# Fitting a minibinder to a rhodanese domain protein

A surface that mixes nonpolar and charged side chains poses a chemical problem: covering the nonpolar groups releases water profitably, but burying a charge without a partner is costly. One such surface, built from helices and loops, lies on the rhodanese domain-containing protein of Oceanospirillum multiglobuliferum. The structures and binding effects described here are model predictions, and experiments might show something different.

The target: MSDQQLLSDESLFNHAGYRIKNYRAPVPSIAPYATTLSTAELQQAIKEDEVLLIDVLPTPFRAGKFIDTADHKNIPNSNWLPNTGKGVLDPFTSAYFAKKLHELTAGNRQHKLVFYCKTDCWMSWNACRRAAEEGYQNILWYSEGIDGWQKAGLPLVSAQSIQP

The starting minibinder, 89 residues long: DKIKEEAEFFADHFYRTIVDFVFEKLKKKGLDTPKNLKKVKKAAKKFLKPMKKFIKKNPNATFDDFLEFLAKFTDEHEDKILKLAKKFQ

Structure prediction before any mutation:
Amino acid sequence: MSDQQLLSDESLFNHAGYRIKNYRAPVPSIAPYATTLSTAELQQAIKEDEVLLIDVLPTPFRAGKFIDTADHKNIPNSNWLPNTGKGVLDPFTSAYFAKKLHELTAGNRQHKLVFYCKTDCWMSWNACRRAAEEGYQNILWYSEGIDGWQKAGLPLVSAQSIQP
Amino acid sequence: DKIKEEAEFFADHFYRTIVDFVFEKLKKKGLDTPKNLKKVKKAAKKFLKPMKKFIKKNPNATFDDFLEFLAKFTDEHEDKILKLAKKFQ
Repeated sequence: MSDQQLLSDESLFNHAGYRIKNYRAPVPSIAPYATTLSTAELQQAIKEDEVLLIDVLPTPFRAGKFIDTADHKNIPNSNWLPNTGKGVLDPFTSAYFAKKLHELTAGNRQHKLVFYCKTDCWMSWNACRRAAEEGYQNILWYSEGIDGWQKAGLPLVSAQSIQP
Repeated sequence: DKIKEEAEFFADHFYRTIVDFVFEKLKKKGLDTPKNLKKVKKAAKKFLKPMKKFIKKNPNATFDDFLEFLAKFTDEHEDKILKLAKKFQ
């Protein structure tokens, strides 16, 4: 299915172009304002560049904190910002995303940001657009996500969310 | 001042976030009309004004100070934001 066909059902997106339904479905080849990385290209970027790895997979939020599930693993040295890949963020999660990215980048809007979730997962696709709308200019999308990393035989570690 | 410009950009961005959040709740109820969008935009301005006032009254605030204000403001007003959709029929 072409990228154009994957984007054609307007009911799956809001008027700002964010995916709002069926987050686990085939994704296009590119995300807005981002460069798509293969697993090999991501490995190279980690070795040669200062990149921030941002895992946007969701987890429950209760009593002011994220509940880290025991089974969640991600790429070593990732920054897990849960629930920030939804198409429409509640205002608290929106402020959380903006604040944590600013802290992680020390305000440098040119810092390389790699957003990922899983294979066939639109949440990292959304996060790329969101970061661009917040002024970040060096956005990379790892579309294969955790599944692609694992398929390549690369290690995963227990994930820890960044609390508010 | 670049810090002031950045803070005003985020205040407008956050205002749009509030509008979109409330309008999506209306959309789930079938109340997503152009008339209701105008009402949501108008009602949400009461959250934009304090953010812009903070920027104006705190010329020495850093962008970190603004983001901390934004997080605190959001937390204090969460219930009011969530209830905006109830006022539109």

Each variant makes one substitution in the best design so far, called the template, and is compared with it. The first template is the starting design, which cannot be placed reliably on the target, so its contacts are unknown.

## The binder's first and third helices

Q: What does F21S do, replacing an aromatic ring in helix 1 with a small hydroxyl side chain?

A: It is predicted to be deleterious, and the binder's placement stays uncertain. Serine offers much less nonpolar surface to bury, which may be the cost.

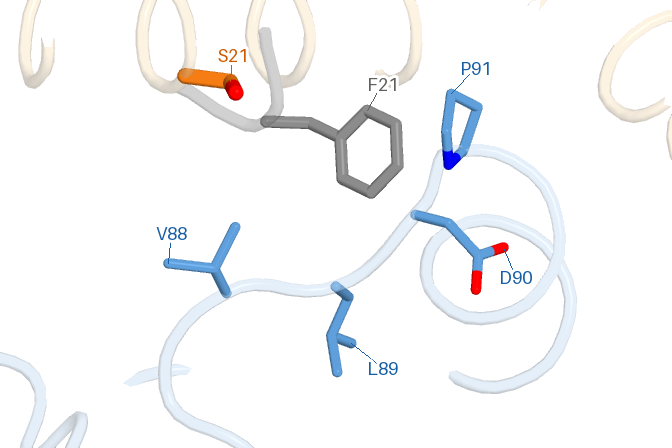
F21S near target Val88, Leu89, Asp90 and Pro91, with the old side chain gray, the new one orange and the target's residues blue. In every panel, a dashed line is a polar contact in that particular model; some don't hold up in repeat predictions, and the text doesn't count them.

Q: E6R reverses a charge near the start of helix 1. How does the design respond?

A: The reversal is computed to be unfavorable. No dependable binding mode emerges, so a preference for negative charge here is only a guess.

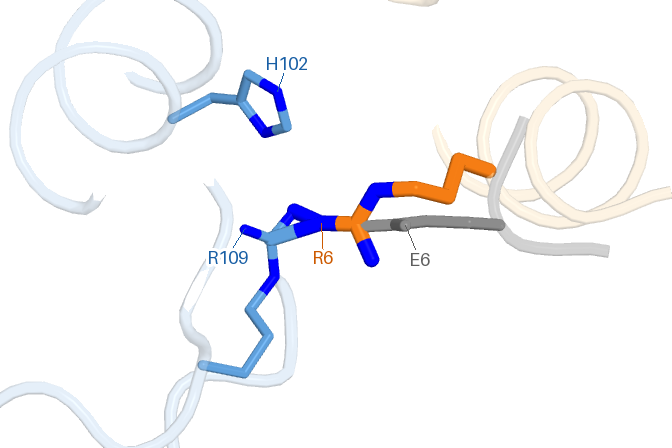
E6R with target His102 and Arg109.

Q: I18F keeps a helix 1 position nonpolar but trades a branched chain for a ring. What follows?

A: This variant is predicted to be deleterious and remains without a clear placement. Shape may matter as well as hydrophobicity, though there are no contacts to confirm it.

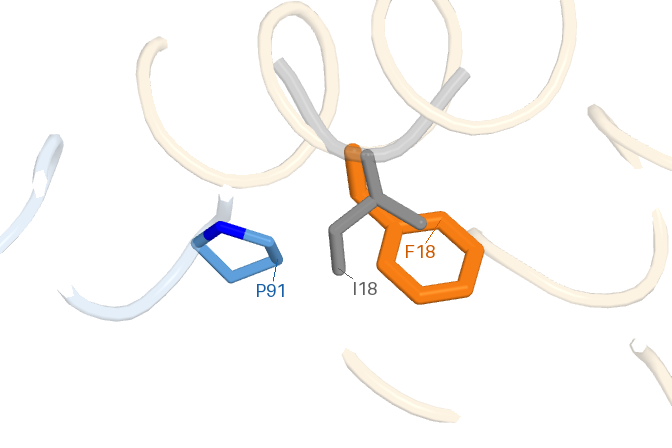
I18F with target Pro91.

Q: In helix 3, L67Y exchanges leucine for a larger, hydroxyl-bearing ring. Does it help or hurt?

A: Tyrosine is computed to be unfavorable. With the complex still undefined, the cause is unclear.

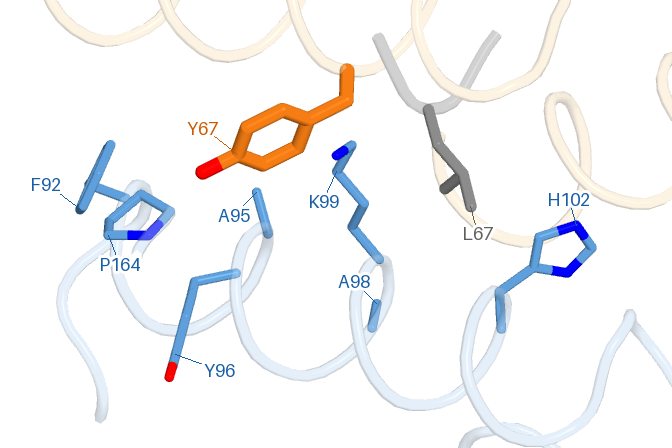
L67Y among target residues including Ala95, Ala98, Lys99 and His102.

Q: Back in helix 1, what comes of D20H, which turns a carboxylate into an imidazole?

A: It is predicted to be deleterious, again with no trustworthy placement. The position may favor a short, charged hydrogen-bond acceptor.

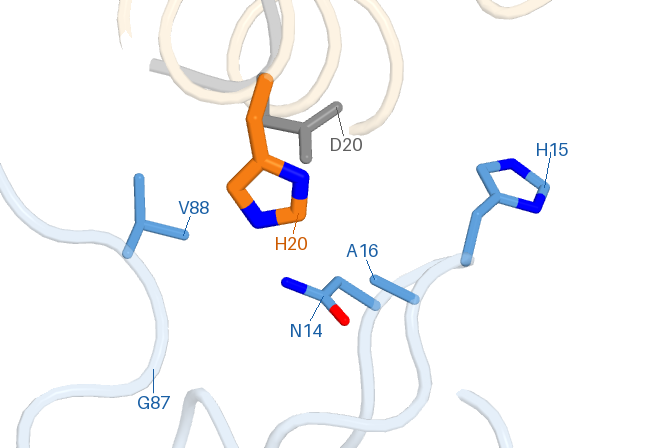
D20H with target Asn14, His15, Ala16, Gly87 and Val88.

Q: One turn along, E24K swaps a negative charge for a positive one. What is the effect?

A: The swap is computed to be unfavorable. The binder's orientation is unresolved, so contacts offer no explanation.

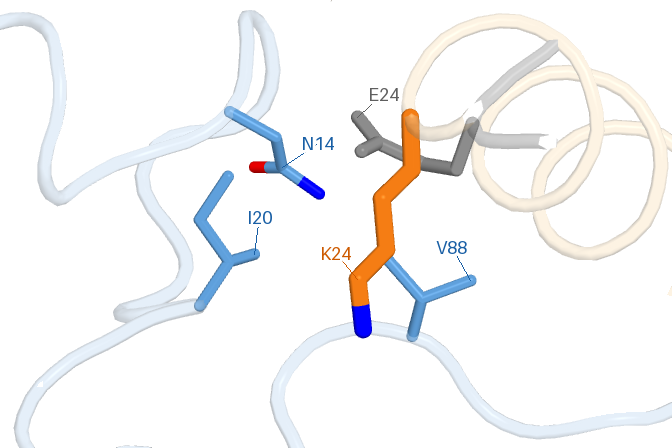
E24K with target Asn14, Ile20 and Val88.

Q: How does L67K fare, putting a long, charged side chain in helix 3?

A: Lysine is predicted to be deleterious, and no convincing complex forms. Both tyrosine and lysine add length and a polar tip, suggesting that compact, nonpolar leucine fits this position better.

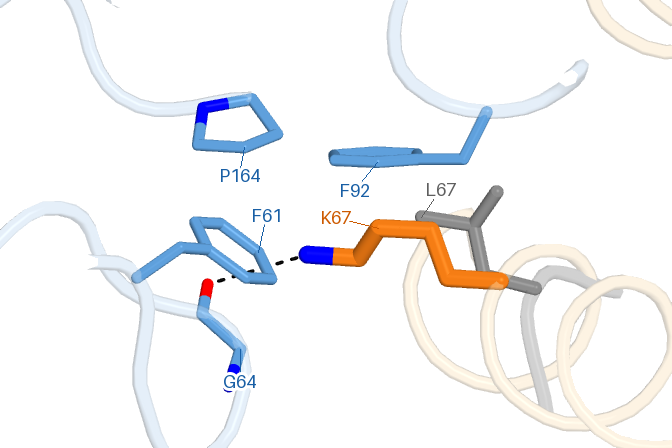
L67K with target Phe61, Gly64, Phe92 and Pro164, the old binder superimposed on the new pose.

Q: Farther along helix 3, D75Y replaces a small acid with an aromatic ring. What happens?

A: The substitution is predicted to be beneficial, and this variant becomes the template. The binder now takes up a defined position, yet its Tyr75 makes no consistent contact with the target. Direct contacts therefore do not explain the gain. One possibility is that removing aspartate, a poor helix former, steadies helix 3.

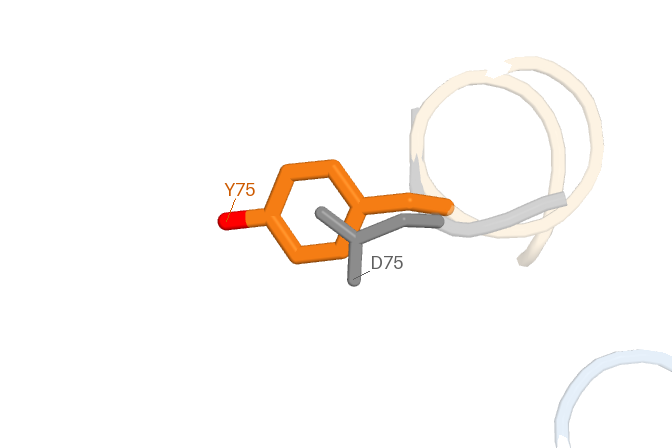
D75Y, with no target residue near enough to be drawn.

## Helix 1 and the target's loops

Q: In this template, binder Glu24 rests against target Val88. What does the shorter, uncharged amide of E24N do?

A: It is computed to be unfavorable. Asn24 still meets target Val88, so the contacts do not account for the difference. Asparagine's low helix propensity may contribute.

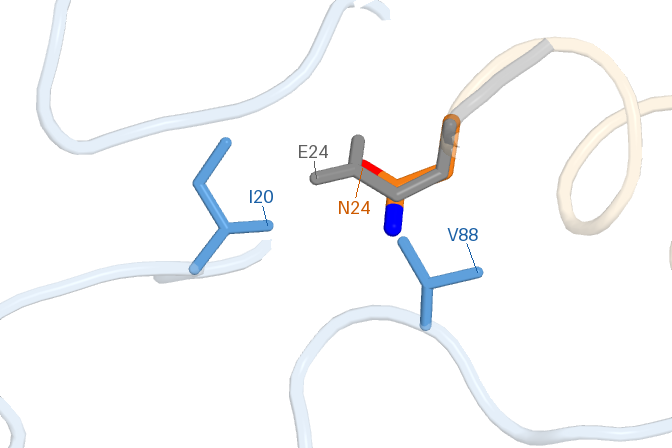
E24N with target Ile20 and Val88.

Q: And E24H, which sets a ring where glutamate meets target Val88?

A: Histidine is computed to be favorable and joins Tyr75 in the template. His24 lies against both Ile20 and Val88 of the target. A flat, largely uncharged ring plausibly covers these nonpolar side chains better than glutamate or asparagine does, or than lysine did in the starting design.

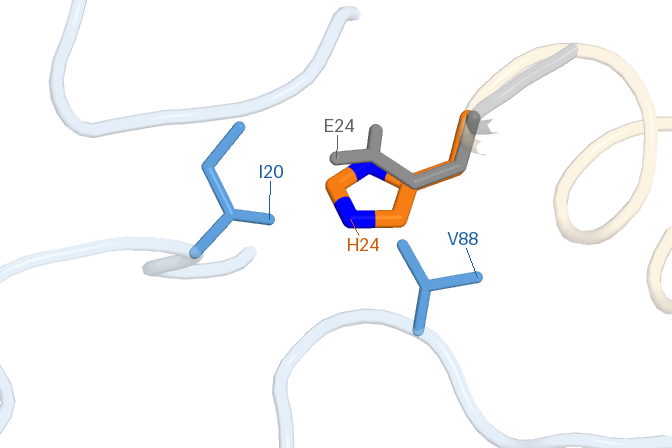
E24H with target Ile20 and Val88.

Q: Binder Glu6 forms a salt bridge with target Arg109. What results from E6D, which keeps the charge and removes one methylene?

A: The change is predicted to be strongly deleterious. Asp6 has no lasting contact with the target, and the interface shifts. Binder Phe14 loses target Ser94 and Ala95, and binder Leu67 loses target Ala98. New contacts, from binder Phe9 and His13 to target Glu134 and from binder Leu70 to target Ala95, do not compensate. Together with E6R, this suggests that the position needs both negative charge and reach.

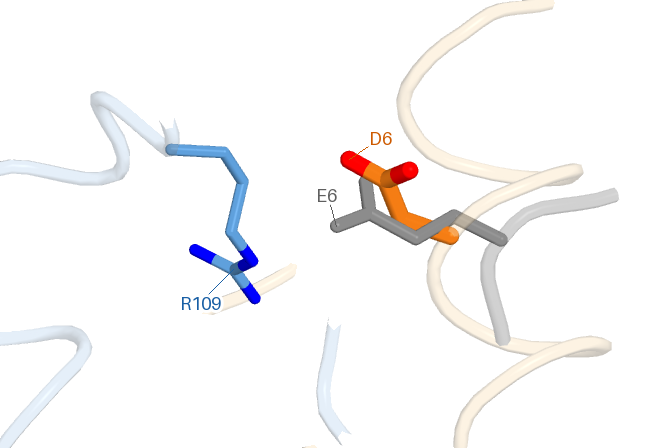
E6D with target Arg109.

Q: Binder Phe23 only grazes target His15. What does F23L do?

A: It is predicted to be neutral, and the template keeps phenylalanine. Leu23 makes no persistent target contact, while binder Tyr75 comes to touch target Gly64. The ring at position 23 apparently adds little to the interface.

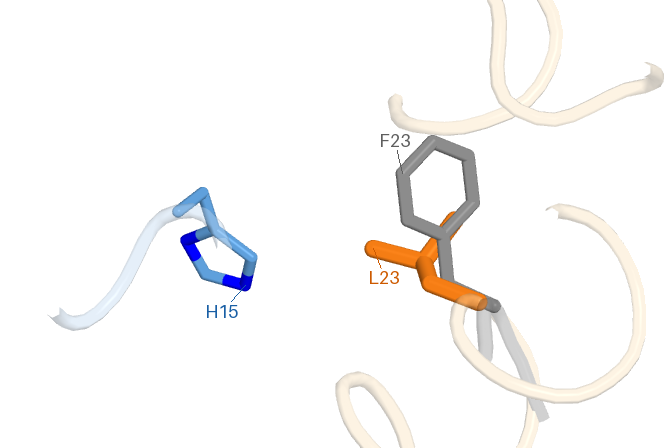
F23L with target His15.

Q: Binder Asp20 hydrogen-bonds to target His15. How does the design take D20P?

A: Proline is computed to be strongly unfavorable, and the binder can no longer be placed reliably. Proline cannot make that side-chain bond, and it lacks the backbone NH that a helix relies on, so it probably distorts helix 1 as well.

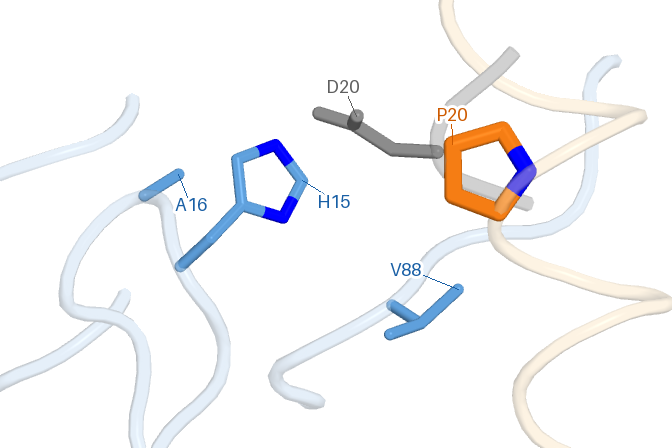
D20P with target His15, Ala16 and Val88.

## The target helix beginning at Pro91 and its neighboring loops

Q: Thr74, in binder helix 3, touches target Pro91 and Phe92. What happens with the bulkier T74F?

A: This variant is predicted to be beneficial and becomes the template. Phe74 keeps both partners and adds target Ala95, probably burying more nonpolar surface than threonine can. Elsewhere, binder Phe14 trades target Pro91 for Ala98, binder Phe9 meets target Glu134, and binder Thr17 hydrogen-bonds to target Ser94. These adjustments may also contribute.

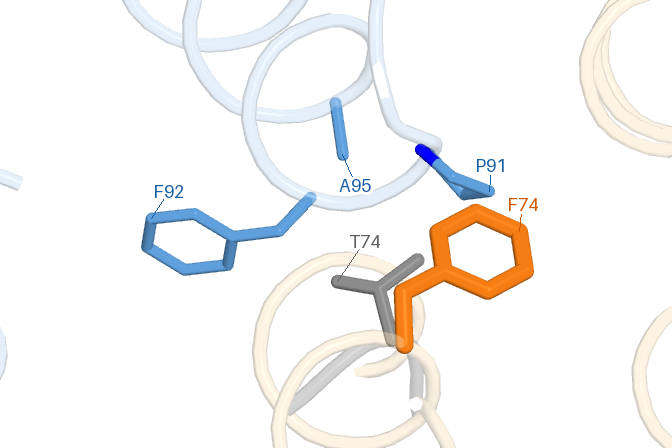
T74F with target Pro91, Phe92 and Ala95.

Q: Lys27, in binder helix 1, leans on target Ile20. What does K27R change?

A: The exchange is predicted to be neutral, so lysine stays. Arg27 still touches target Ile20 and adds a hydrogen bond to the backbone of target Ser11, but the bond between binder Asp64 and target His102 disappears. The two may offset each other, and exposed hydrogen bonds often gain little because water competes for them.

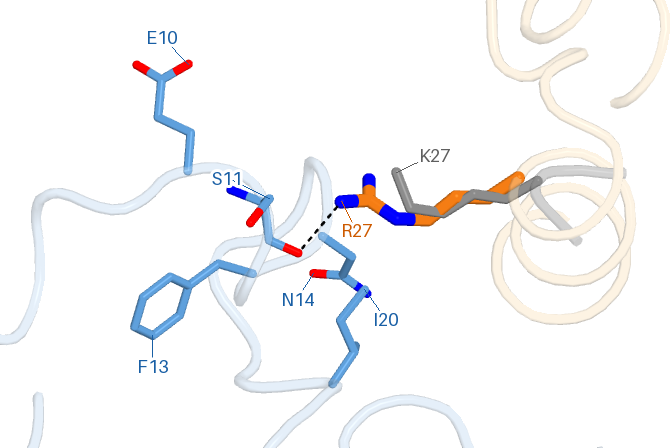
K27R with target Glu10, Ser11, Phe13, Asn14 and Ile20.

Q: Binder Phe21 sits against target Val88, Asp90 and Pro91. What is the effect of the polar amide in F21N?

A: It is predicted to be strongly deleterious, and the defined binding mode is lost. Serine and asparagine both fall short of phenylalanine here, which suggests that the ring anchors helix 1 where the target's loop enters its helix.

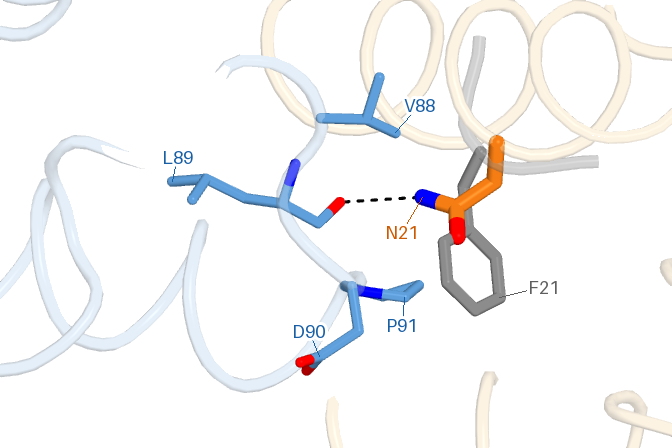
F21N with target Val88, Leu89, Asp90 and Pro91.

Q: Ala71, in binder helix 3, touches target Phe92. What comes of lengthening it with A71M?

A: Methionine is computed to be strongly favorable and is carried forward. Met71 contacts target Phe92, Ala95, Tyr96, Lys99 and Pro164. Its flexible, nonpolar chain likely fills space that alanine leaves empty. Binder Asp64 gains a salt bridge to target Lys99 and gives up its hydrogen bond to target His102. Also lost are the hydrogen bond from binder Thr17 to target Ser94 and the contact between binder His13 and target Glu134.

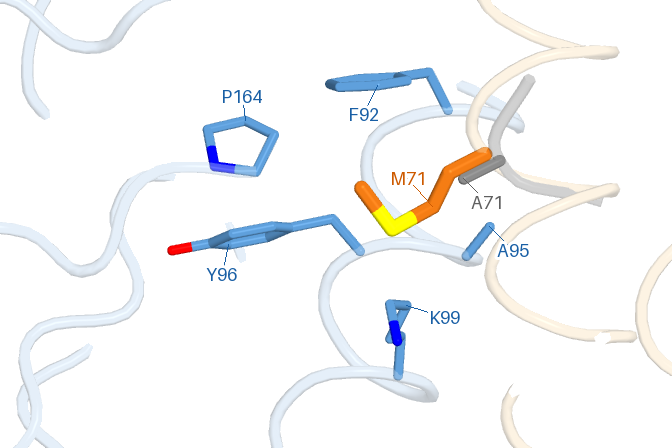
A71M with target Phe92, Ala95, Tyr96, Lys99 and Pro164.

## The whole interface

The best design overall carries E24H + A71M + T74F + D75Y. Together these substitutions are computed to be strongly favorable relative to the start, and the interface is predicted with confidence.

Its sequence: DKIKEEAEFFADHFYRTIVDFVFHKLKKKGLDTPKNLKKVKKAAKKFLKPMKKFIKKNPNATFDDFLEFLMKFFYEHEDKILKLAKKFQ

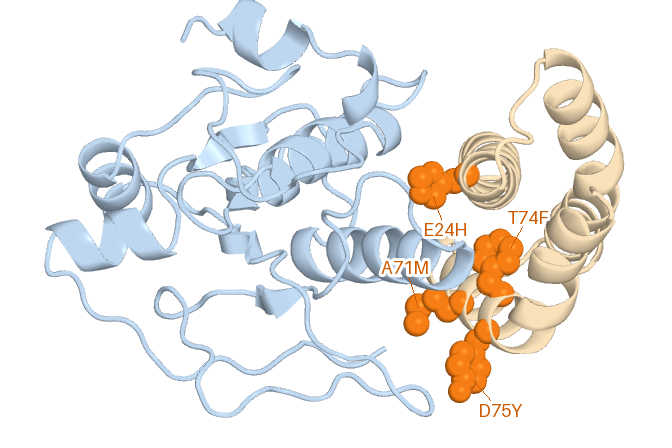
The final complex, with the target pale blue, the binder pale orange and the side chains that differ from the start as orange spheres.

The predictions favor broad nonpolar coverage of the target from Pro91 to His102. On binder helix 3, that means a long, flexible Met71 and an aromatic Phe74 around target Phe92 and Ala95, with aliphatic Leu67 against target Ala98, Lys99 and His102. Binder Tyr75, initially without a partner, ends up against target Phe61, Gly64 and Phe92 and hydrogen-bonds to the Gly64 backbone. On binder helix 1, the favored side chains are branched Ile18 at target Pro91, aromatic Phe21 at target Val88 and Pro91, and the His24 ring across target Ile20 and Val88.

Among polar groups, the predictions favor glutamate at binder position 6, long enough to reach target Arg109, and aspartate over histidine or proline at binder position 20. Binder Asp64 and Glu68 pair with target Lys99, although neither is tested by substitution. The changes to avoid, by the same predictions, are small polar residues at binder position 21, longer polar-tipped ones at 67, a shortened or reversed charge at 6, and proline in the middle of helix 1.